Editing an antibody Fv against a bacterial DUF5615 protein

The target was a bacterial protein containing a DUF5615 domain, and the sequence used may represent just one domain of it. The binding site was a surface of helices and loops with a small contribution from a strand.

Target sequence: MKVLLDVGVSPRLRRPLREQLGVVAVESAELHNWGSLRDDELLAAAKRGGFTAFVTTDKRMAAEQPHAPVAIIAVDHGTRAGLVAGAAGIAEAIRSTRPGEHRLVPIARVRR

Starting Fv, heavy chain (HC) and light chain (LC) variable domains: VH: EVQLVQSGAEVKKPGDSLKISCKGSGYDVLKYYLGWVRQKPGKGLEWMGIIYPGDSFTRYSPSSLGQVSISVDKSISTAYLQWSSLKASDTAMYYCARRQELPRRGDNPSGKQYWGQGTLVTVSS VL: QSVLTQPPSVSAAPGQKVTISCSGSNSNNDFFGFSWYQQLPETAPKLLIYENNKRASGIPDRFSGSKSGTSATLGITGLQTGDEADYYCGTSHIKKPGRVFGTGTKVTVL

Computed backbone of the complex, before any changes:
């Protein structure tokens, strides 16, 4: 299992997500300079890179890619604190979502 | 006014240790990848590695892995490139560079890239 | 390791046009997001072109970029004496982090 974090998903999710999923590679698209790719190019690159899941804040992308070669996990909130606090829910979505499927994961807003 | 300010030139001997610095200002240093690029005398540019200062995640080029260490001190917004034992072949100009701002679905609002002024490292007997 | 090959030098008179090629040795078209950098003597590199053909902020339109397959081209029209510098292409490889830089081209204004 290898997980890709989209641009806009804080790389600080890397460690909490690995704690939930075990021995798993979690990498950011920005590390690979993939932030400039079109959505279809990005998903194809993820598949070629051995990624099985893609975490993004772009809910539209998840709906528009019904046959994506990787599982798409859309989060409704991209803040560092929200993502870290929601890592267990994101990990569960990753475990239960197959390539060509997508899942929306609600992320609690950090209160004041 | 994003700025990357590097430490001054160094003259060293083979076997010496060295730590050079790159201080970022004018932006949130913890949120942007920072890369190191070297240029040996009379040669082109070579990517050495990259760090995410927010969590100290690093990745090295094959030629740099095990040869140099990249680190950050978050409290002073400063990244470092460090050798435990310099070689004559380490003689080069060293640049830090902040990665270009990420596009938003084919949109790149600044078109800017930020480089430090360079640190010349000379290693000779 | 992937290599981006550029001509070692090009030259032309003031006012003329030069082009600089940047070619990858990889036949499967894994390079994307070509950039071009100008390095004046004793200075840090300066971004001219990013994402194949977009000019960086403050770069005049006499600088242009294009991409075809695994190759990229920088064009400079209206050549000026201040354009005498080293020029590097840079790109990303889809499977590797970091930047891959070209071998560099010295532009000489005659």
């Amino acid at each position: 299992m290898k997980v890709l974090l989209d641009v806009g998903v804080s790389p600080r999710l890397r460690r909490p997500l690995r704690e939930q999923l075990g021995v798993v590679a979690v990498e950011s698209a920005e590390l690979h300079n993939w932030g400039s790719l079109r959505d279809d190019e990005l998903l194809a690159a993820a598949k070629r890179g051995g990624f099985t899941a893609f975490v993004t804040t772009d809910k539209r992308m998840a709906a528009e890619q019904p046959h994506a070669p990787v599982a798409i996990i859309a989060v409704d909130h991209g803040t560092r604190a929200g993502l870290v606090a929601g890592a267990a829910g994101i990990a569960e979505a990753i475990r239960s979502t197959r390539p060509g499927e997508h899942r929306l994961v609600p992320i609690a807003r950090v209160r004041r | 006014e994003v700025q990357l300010v590097q430490s001054g030139a160094e003259v060293k001997k083979p076997g010496d240790s060295l730590k050079i610095s790159c201080k970022g200002s004018g932006y949130d240093v913890l949120k942007y990848y920072l890369g190191w690029v070297r240029q040996k005398p009379g040669k082109g540019l070579e990517w050495m590695g990259i760090i995410y200062p927010g969590d100290s995640f690093t990745r090295y080029s094959p030629s740099s892995l095990g040869q140099v260490s990249i680190s950050v001190d978050k409290s002073i917004s400063t990244a470092y490139l460090q050798w435990s034992s310099l070689k004559a072949s380490d003689t080069a100009m060293y640049y830090c560079a902040r990665r270009q701002e990420l596009p938003r679905r084919g949109d790149n609002p600044s078109g800017k890239q930020y480089w430090g002024q360079g640190t010349l490292v000379t290693v000779s007997s | 390791q992937s290599v981006l090959t550029q001509p070692p030098s090009v030259s032309a008179a003031p006012g003329q046009k030069v082009t600089i090629s940047c070619s990858g040795s990889n036949s499967n078209n894994d390079f994307f997001g070509f950039s071009w950098y100008q390095q004046l003597p004793e200075t840090a590199p300066k971004l001219l072109i990013y994402e194949n053909n977009k000019r960086a902020s403050g770069i005049p339109d006499r600088f242009s970029g294009s991409k075809s397959g695994t190759s990229a081209t920088l064009g400079i029209t209206g050549l000026q004496t201040g354009d005498e510098a080293d020029y590097y292409c840079g790109t990303s490889h889809i499977k590797k982090p970091g930047r891959v830089f070209g071998t560099g081209t010295k532009v000489t204004v005659l």

Residues were numbered sequentially along each chain rather than by an antibody scheme, and binder residues are marked HC or LC. All structures, and all judgments of whether binding rose, fell or held, were computed rather than measured. Each mutant was built on the running best and compared with it.

The first mutant combined LC Ser92Gly and LC Ile94Leu. Modeling suggested that, upon these edits, the binder lost affinity for the target. In CDR-L3, LC Ser92 had lain against target Asn33 and hydrogen-bonded to it, whereas glycine only grazed that residue. LC Leu94 kept the isoleucine's contacts with target Trp34, Ala45 and Arg48 and added a backbone hydrogen bond to target His32. Losing the serine hydroxyl may have been the cost, but the two edits could not be separated. The starting design remained the running best.

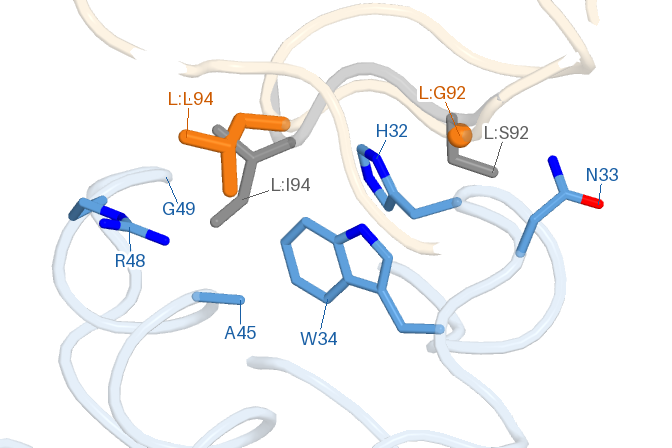
LC Ile94Leu and LC Ser92Gly near target His32, Asn33, Trp34, Ala45 and Arg48, with the old binder laid onto the new pose and, as in all close-ups, old side chains gray, new ones orange and target residues blue. The close-ups each come from a single predicted structure, whose polar contacts are dashed; some don't hold up in repeat predictions, and the text doesn't count them.

Next came HC Tyr33Arg with HC Asp55Ile. All told, this mutant was predicted to bind far more weakly. HC Tyr33, in CDR-H1, had hydrogen-bonded to target Ser28 and rested against target Glu30 and Leu31. HC Asp55, in CDR-H2, had formed a salt bridge with target Arg14. The mutant could not be placed reliably, so its contacts were unknown. Adding a positive charge and removing a negative one near the target's arginines was a plausible cause. Both edits were dropped.

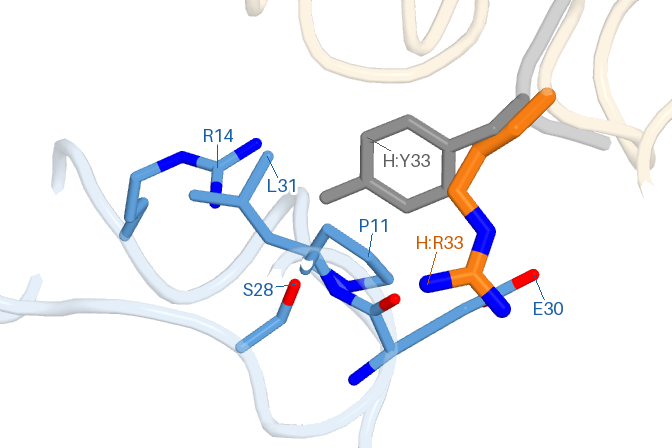
HC Tyr33Arg laid onto the earlier design's pose, near target Pro11, Arg14, Ser28, Glu30 and Leu31.

Per the model, the next edit, LC Lys96Gln, probably left affinity about the same. The CDR-L3 lysine had only brushed target His32, and the glutamine made no lasting contact. This side chain seemed to contribute little, and the edit was not kept.

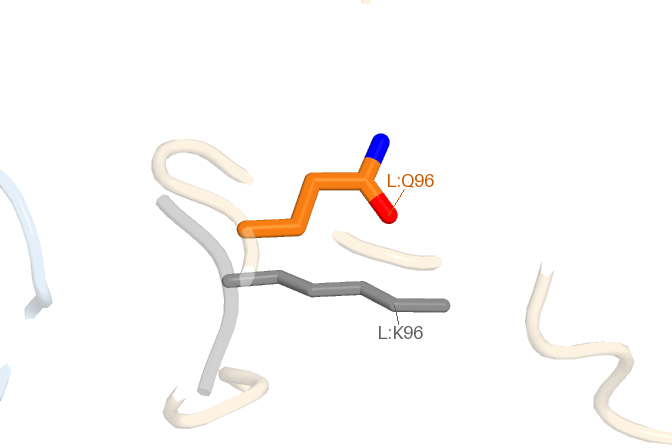
LC Lys96Gln, with no target residue close enough to be drawn.

Modeling suggested that, upon LC Pro97Val, the binder gained affinity. Both residues sat against target Leu31, so the contacts did not explain the gain. Valine may have fitted the leucine better, or removing the proline ring may have let CDR-L3 settle more comfortably. This mutant became the running best.

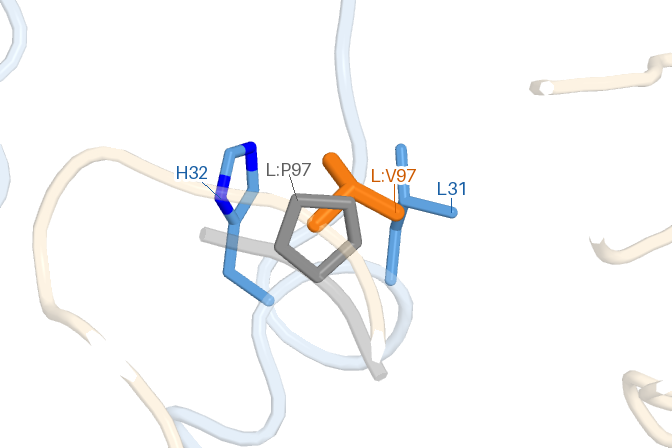
LC Pro97Val beside target Leu31 and His32.

All told, the HC Arg104Trp mutant was expected to bind more weakly. In the running best, this CDR-H3 arginine had formed salt bridges with target Asp6, Asp39 and Asp58, along with a main-chain hydrogen bond to target Gly35. Tryptophan merely leaned against target Asp58, and HC Arg99 lost its hydrogen bond to target Asn33. Arginine was a natural match for the aspartate cluster, but the loss could have reflected the bulk of the indole or a shifted loop as much as the missing charge. The edit was discarded.

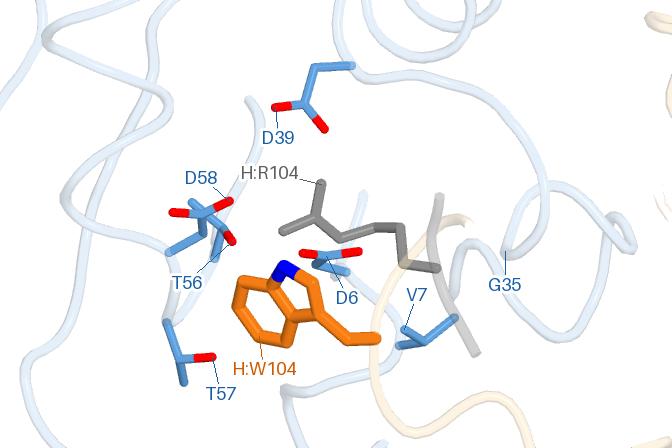
HC Arg104Trp near target Asp6, Gly35, Asp39 and Asp58.

HC Tyr33Asn and HC Gly54Tyr were then tried together. Per the model, they probably lowered affinity sharply. HC Tyr33 had been hydrogen-bonding to target Arg14 and Ser28, and the backbone of HC Gly54 to target Arg12. No dependable pose emerged for the mutant. Asparagine would lack the tyrosine's reach and ring surface, while a large side chain in place of glycine could crowd the close approach of CDR-H2. Either might have been responsible, and neither was kept.

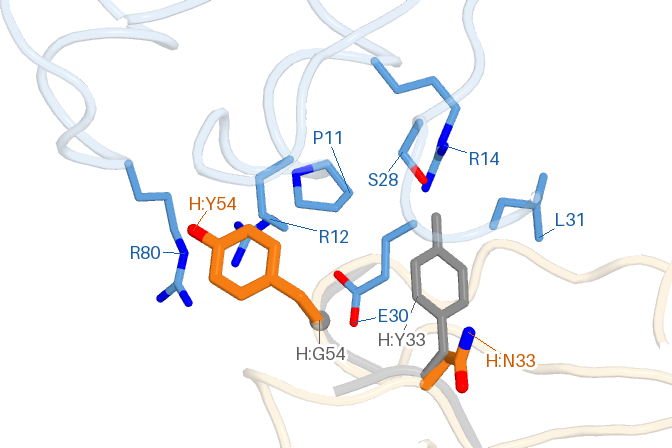
HC Tyr33Asn and HC Gly54Tyr laid onto the earlier design's pose, near target Pro11, Arg12, Arg14, Ser28, Glu30 and Leu31.

Modeling suggested that, upon LC Ser92Gln and LC Ile94Asn, the binder lost a great deal of affinity. The serine had hydrogen-bonded to target Asn33, and the isoleucine had covered target Trp34 and Ala45. The mutant's placement was too uncertain to read contacts from. A polar amide would be a poor partner for that nonpolar patch, and glutamine may have been too long for the serine's space. The running best was unchanged.

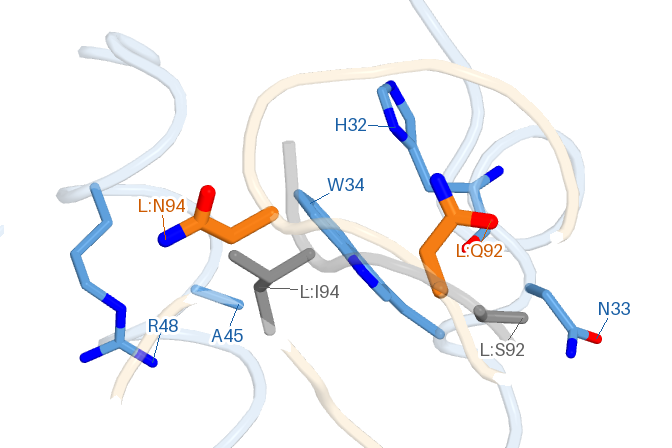
LC Ile94Asn and LC Ser92Gln near target His32, Asn33, Trp34, Ala45 and Arg48.

The next mutant paired HC Phe57Glu with HC Glu101Tyr. All told, it was predicted to bind more strongly. In CDR-H2, HC Phe57 had lain against target Arg14 and Leu31. Glutamate gave up the leucine but formed salt bridges with target Arg14, Arg15 and Arg18, and nearby HC Asp55 gained one with target Arg15. In CDR-H3, HC Glu101 had held no stable contact, whereas tyrosine settled against target Val7 and Glu30.

Both changes made chemical sense: one brought an acid to a row of arginines, and the other replaced an acid near a target glutamate with a ring able to cover surface. Neither could be credited alone. Both were carried forward in the new running best.

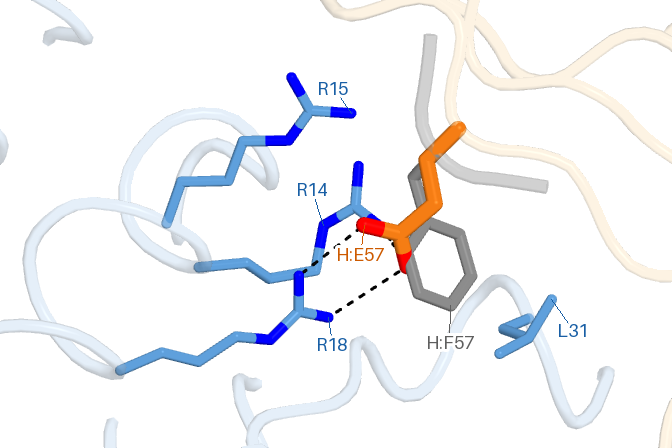
HC Phe57Glu near target Arg14, Arg15, Arg18 and Leu31.

Per the model, LC Ile94Val together with LC Arg99Glu probably boosted affinity. Valine retained the contacts with target Trp34, Ala45 and Arg48, and LC Glu99 only skimmed target Asn33, as the arginine had. The differences appeared in CDR-H3, where HC Tyr101 and HC Pro109 reached target Ser36, HC Arg104 reached target Asp58, and HC Arg105 lost its salt bridges to target Asp39 and Asp58. The local contacts offered no clear explanation, though the charge reversal or a small shift in pose may have helped. This mutant became the running best, with both edits kept.

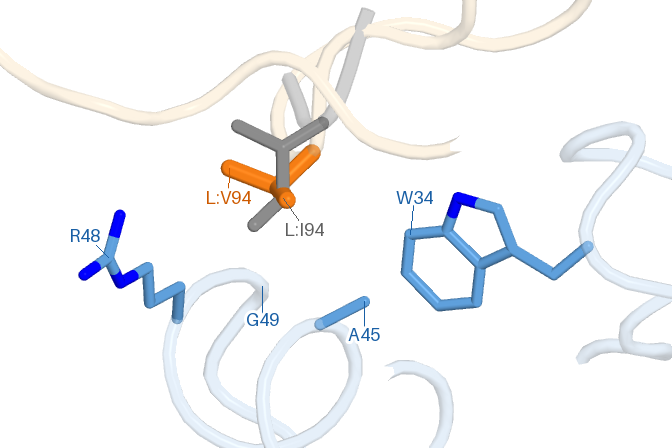
LC Ile94Val near target Trp34, Ala45, Arg48 and Gly49.

Modeling suggested that, upon HC Arg104Phe and HC Pro109Phe, the binder roughly retained its affinity. HC Arg104 had touched target Asp6, Leu42, Asp58 and Met61, hydrogen-bonded to the backbone of target Leu37 and formed a salt bridge with target Asp39. Its replacement made only glancing contact with target Thr57. HC Phe109 stayed against target Ser36, to which HC Arg99 gained a hydrogen bond. The contacts did not explain why so much could be given up so cheaply. Either something compensated, or the arginine's charge mattered less than the tryptophan mutant had implied. Neither edit was adopted.

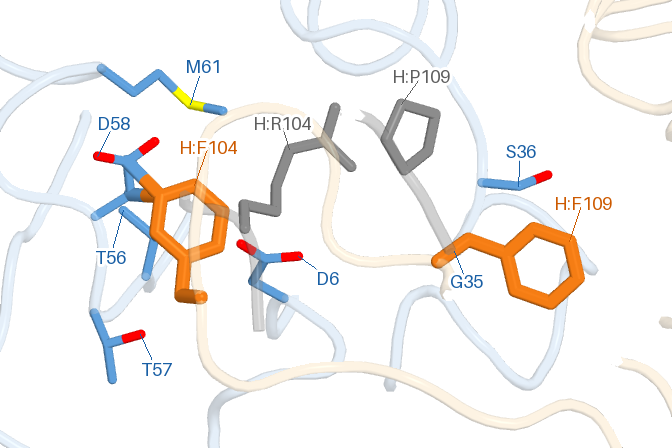
HC Arg104Phe and HC Pro109Phe near target Asp6, Ser36, Thr57, Asp58 and Met61.

All told, the HC Asp55Trp mutant was predicted to bind far more weakly. The aspartate had formed salt bridges with target Arg14 and Arg15. Tryptophan kept the backbone hydrogen bond to target Arg15 and lay against target Arg12 and Arg15, but could not pair with their charges. Some CDR-H3 contacts shifted as well. Because this edit stood alone, it was good evidence that the position favored a small acid over a large ring. HC Asp55 was retained.

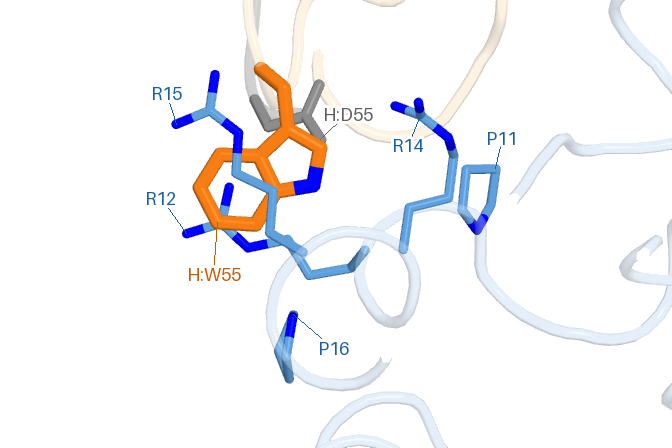
HC Asp55Trp near target Arg12, Arg14 and Arg15.

Per the model, LC Gly33Ala with LC Lys96Tyr probably lowered affinity. In CDR-L1, the glycine had been at the fringe of target Leu37, and alanine only brushed target Ser36 and Leu37. LC Tyr96 preserved the lysine's backbone hydrogen bond to target His32. Elsewhere, HC Pro109 and LC Tyr50 lost touch with target Ser36, while other contacts formed. The added bulk may have nudged the loops, but the contacts pointed to no clear cause. Both edits were dropped.

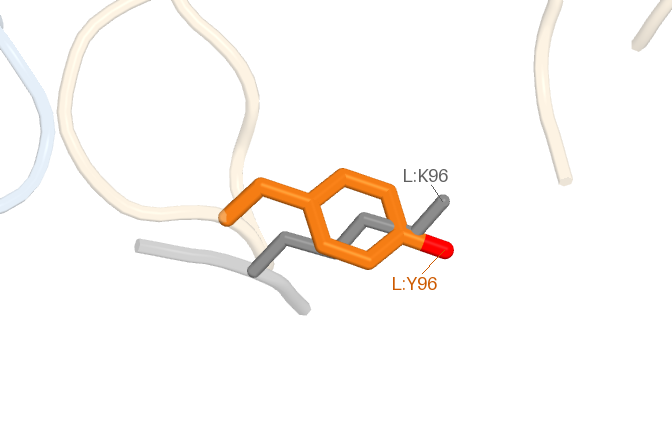
LC Lys96Tyr, with no target residue near enough to be shown.

Modeling suggested that, upon HC Gly54Arg and LC Ser92Thr, the binder lost affinity. The backbone hydrogen bond from HC Gly54 to target Arg12 disappeared, and the new arginine put its positive charge next to that same residue. HC Tyr52 also lost contact with target Arg12. LC Ser92 had by now been only loosely engaged, whereas threonine touched target Asn33 and Trp34 and hydrogen-bonded to the latter. Repulsion and crowding in CDR-H2 seemed the likelier cause, although neither edit was tested alone. The running best stood.

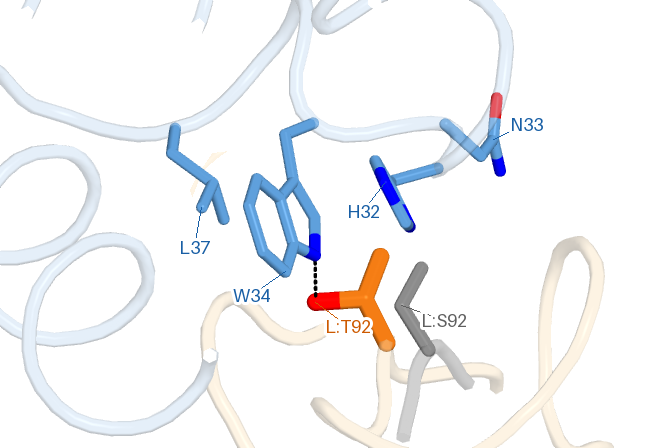
LC Ser92Thr near target His32, Asn33, Trp34 and Leu37.

HC Asp55Val was then combined with LC Ser92Ile. All told, the mutant was expected to bind far more weakly. It gave no trustworthy pose. Valine could not have maintained the aspartate's salt bridges to target Arg14 and Arg15, consistent with the other replacements at that position. Isoleucine may also have crowded target His32, Asn33 and Trp34, which the serine had only grazed. Neither edit was kept.

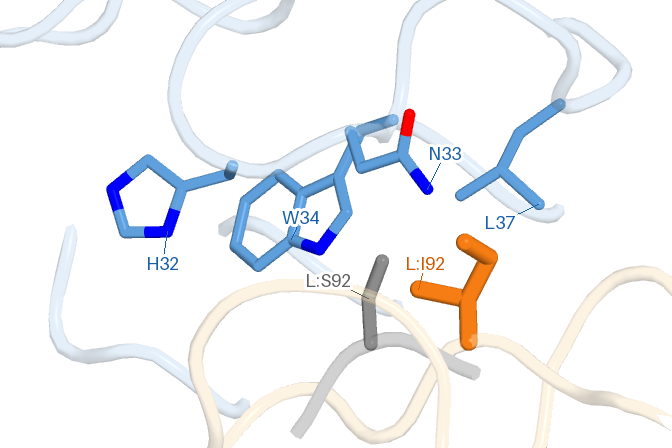
LC Ser92Ile near target His32, Asn33, Trp34 and Leu37.

Per the model, LC Tyr50Asp with LC Val94Pro probably made little difference to affinity. The framework residue LC Tyr50 had rested against target Ser36, and aspartate hydrogen-bonded to it instead. LC Pro94 kept contact with target Arg48 but not target Trp34 or Ala45. LC Asn52 gained a hydrogen bond to target Glu41, while HC Arg104 lost several contacts. Gains and losses may have balanced, and the edits were not adopted.

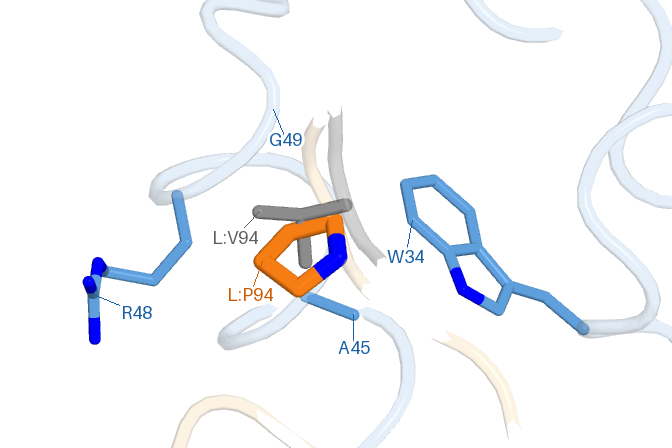
LC Val94Pro near target Trp34, Ala45, Arg48 and Gly49.

The best design overall therefore carried HC Phe57Glu, HC Glu101Tyr, LC Ile94Val, LC Pro97Val and LC Arg99Glu. It was predicted to bind far better than the starting Fv, and its interface was modeled with confidence.

Final sequence: VH: EVQLVQSGAEVKKPGDSLKISCKGSGYDVLKYYLGWVRQKPGKGLEWMGIIYPGDSETRYSPSSLGQVSISVDKSISTAYLQWSSLKASDTAMYYCARRQYLPRRGDNPSGKQYWGQGTLVTVSS VL: QSVLTQPPSVSAAPGQKVTISCSGSNSNNDFFGFSWYQQLPETAPKLLIYENNKRASGIPDRFSGSKSGTSATLGITGLQTGDEADYYCGTSHVKKVGEVFGTGTKVTVL

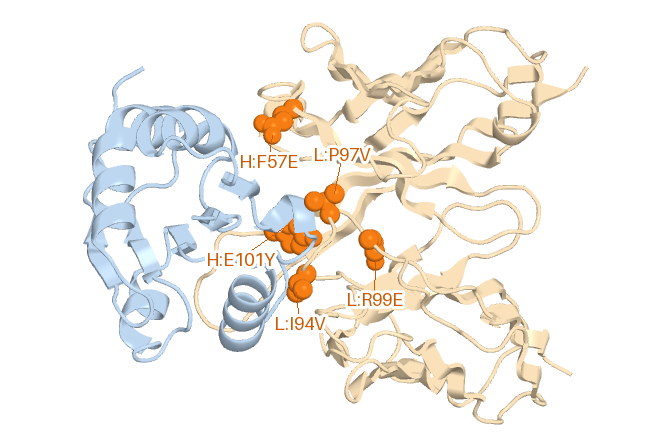
The whole final complex, with the target pale blue, the binder pale orange and side chains that differ from the start shown as orange spheres.

The predictions most clearly favored acids in CDR-H2, with HC Asp55 and HC Glu57 facing the patch formed by target Arg14, Arg15 and Arg18. Every mutant that put a hydrophobic residue at HC position 55 fared far worse. Beside these, the predictions favored glycine at HC position 54, with its backbone bonded to target Arg12 and no added bulk or positive charge. They also favored tyrosines at HC position 33, against target Pro11, Ser28 and Glu30, and HC position 101, against target Val7, Glu30 and Ser36. These glycine and tyrosine preferences rested on paired edits. HC Arg104 suited the acidic region around target Asp39, where tryptophan was disfavored but phenylalanine was tolerated alongside a second edit.

On the light chain, the predictions favored compact nonpolar side chains: LC Val97 against target Leu31 and, less certainly, LC Val94 against target Trp34, Ala45 and Arg48. LC Glu99 came with that latter valine and had no clear contact role. Serine was the safest choice at LC position 92, since every mutant replacing it fared worse, though always with another edit present. Above all, the predictions favored keeping negative charge opposite the target's arginine-rich helix and not trading it for hydrophobic bulk.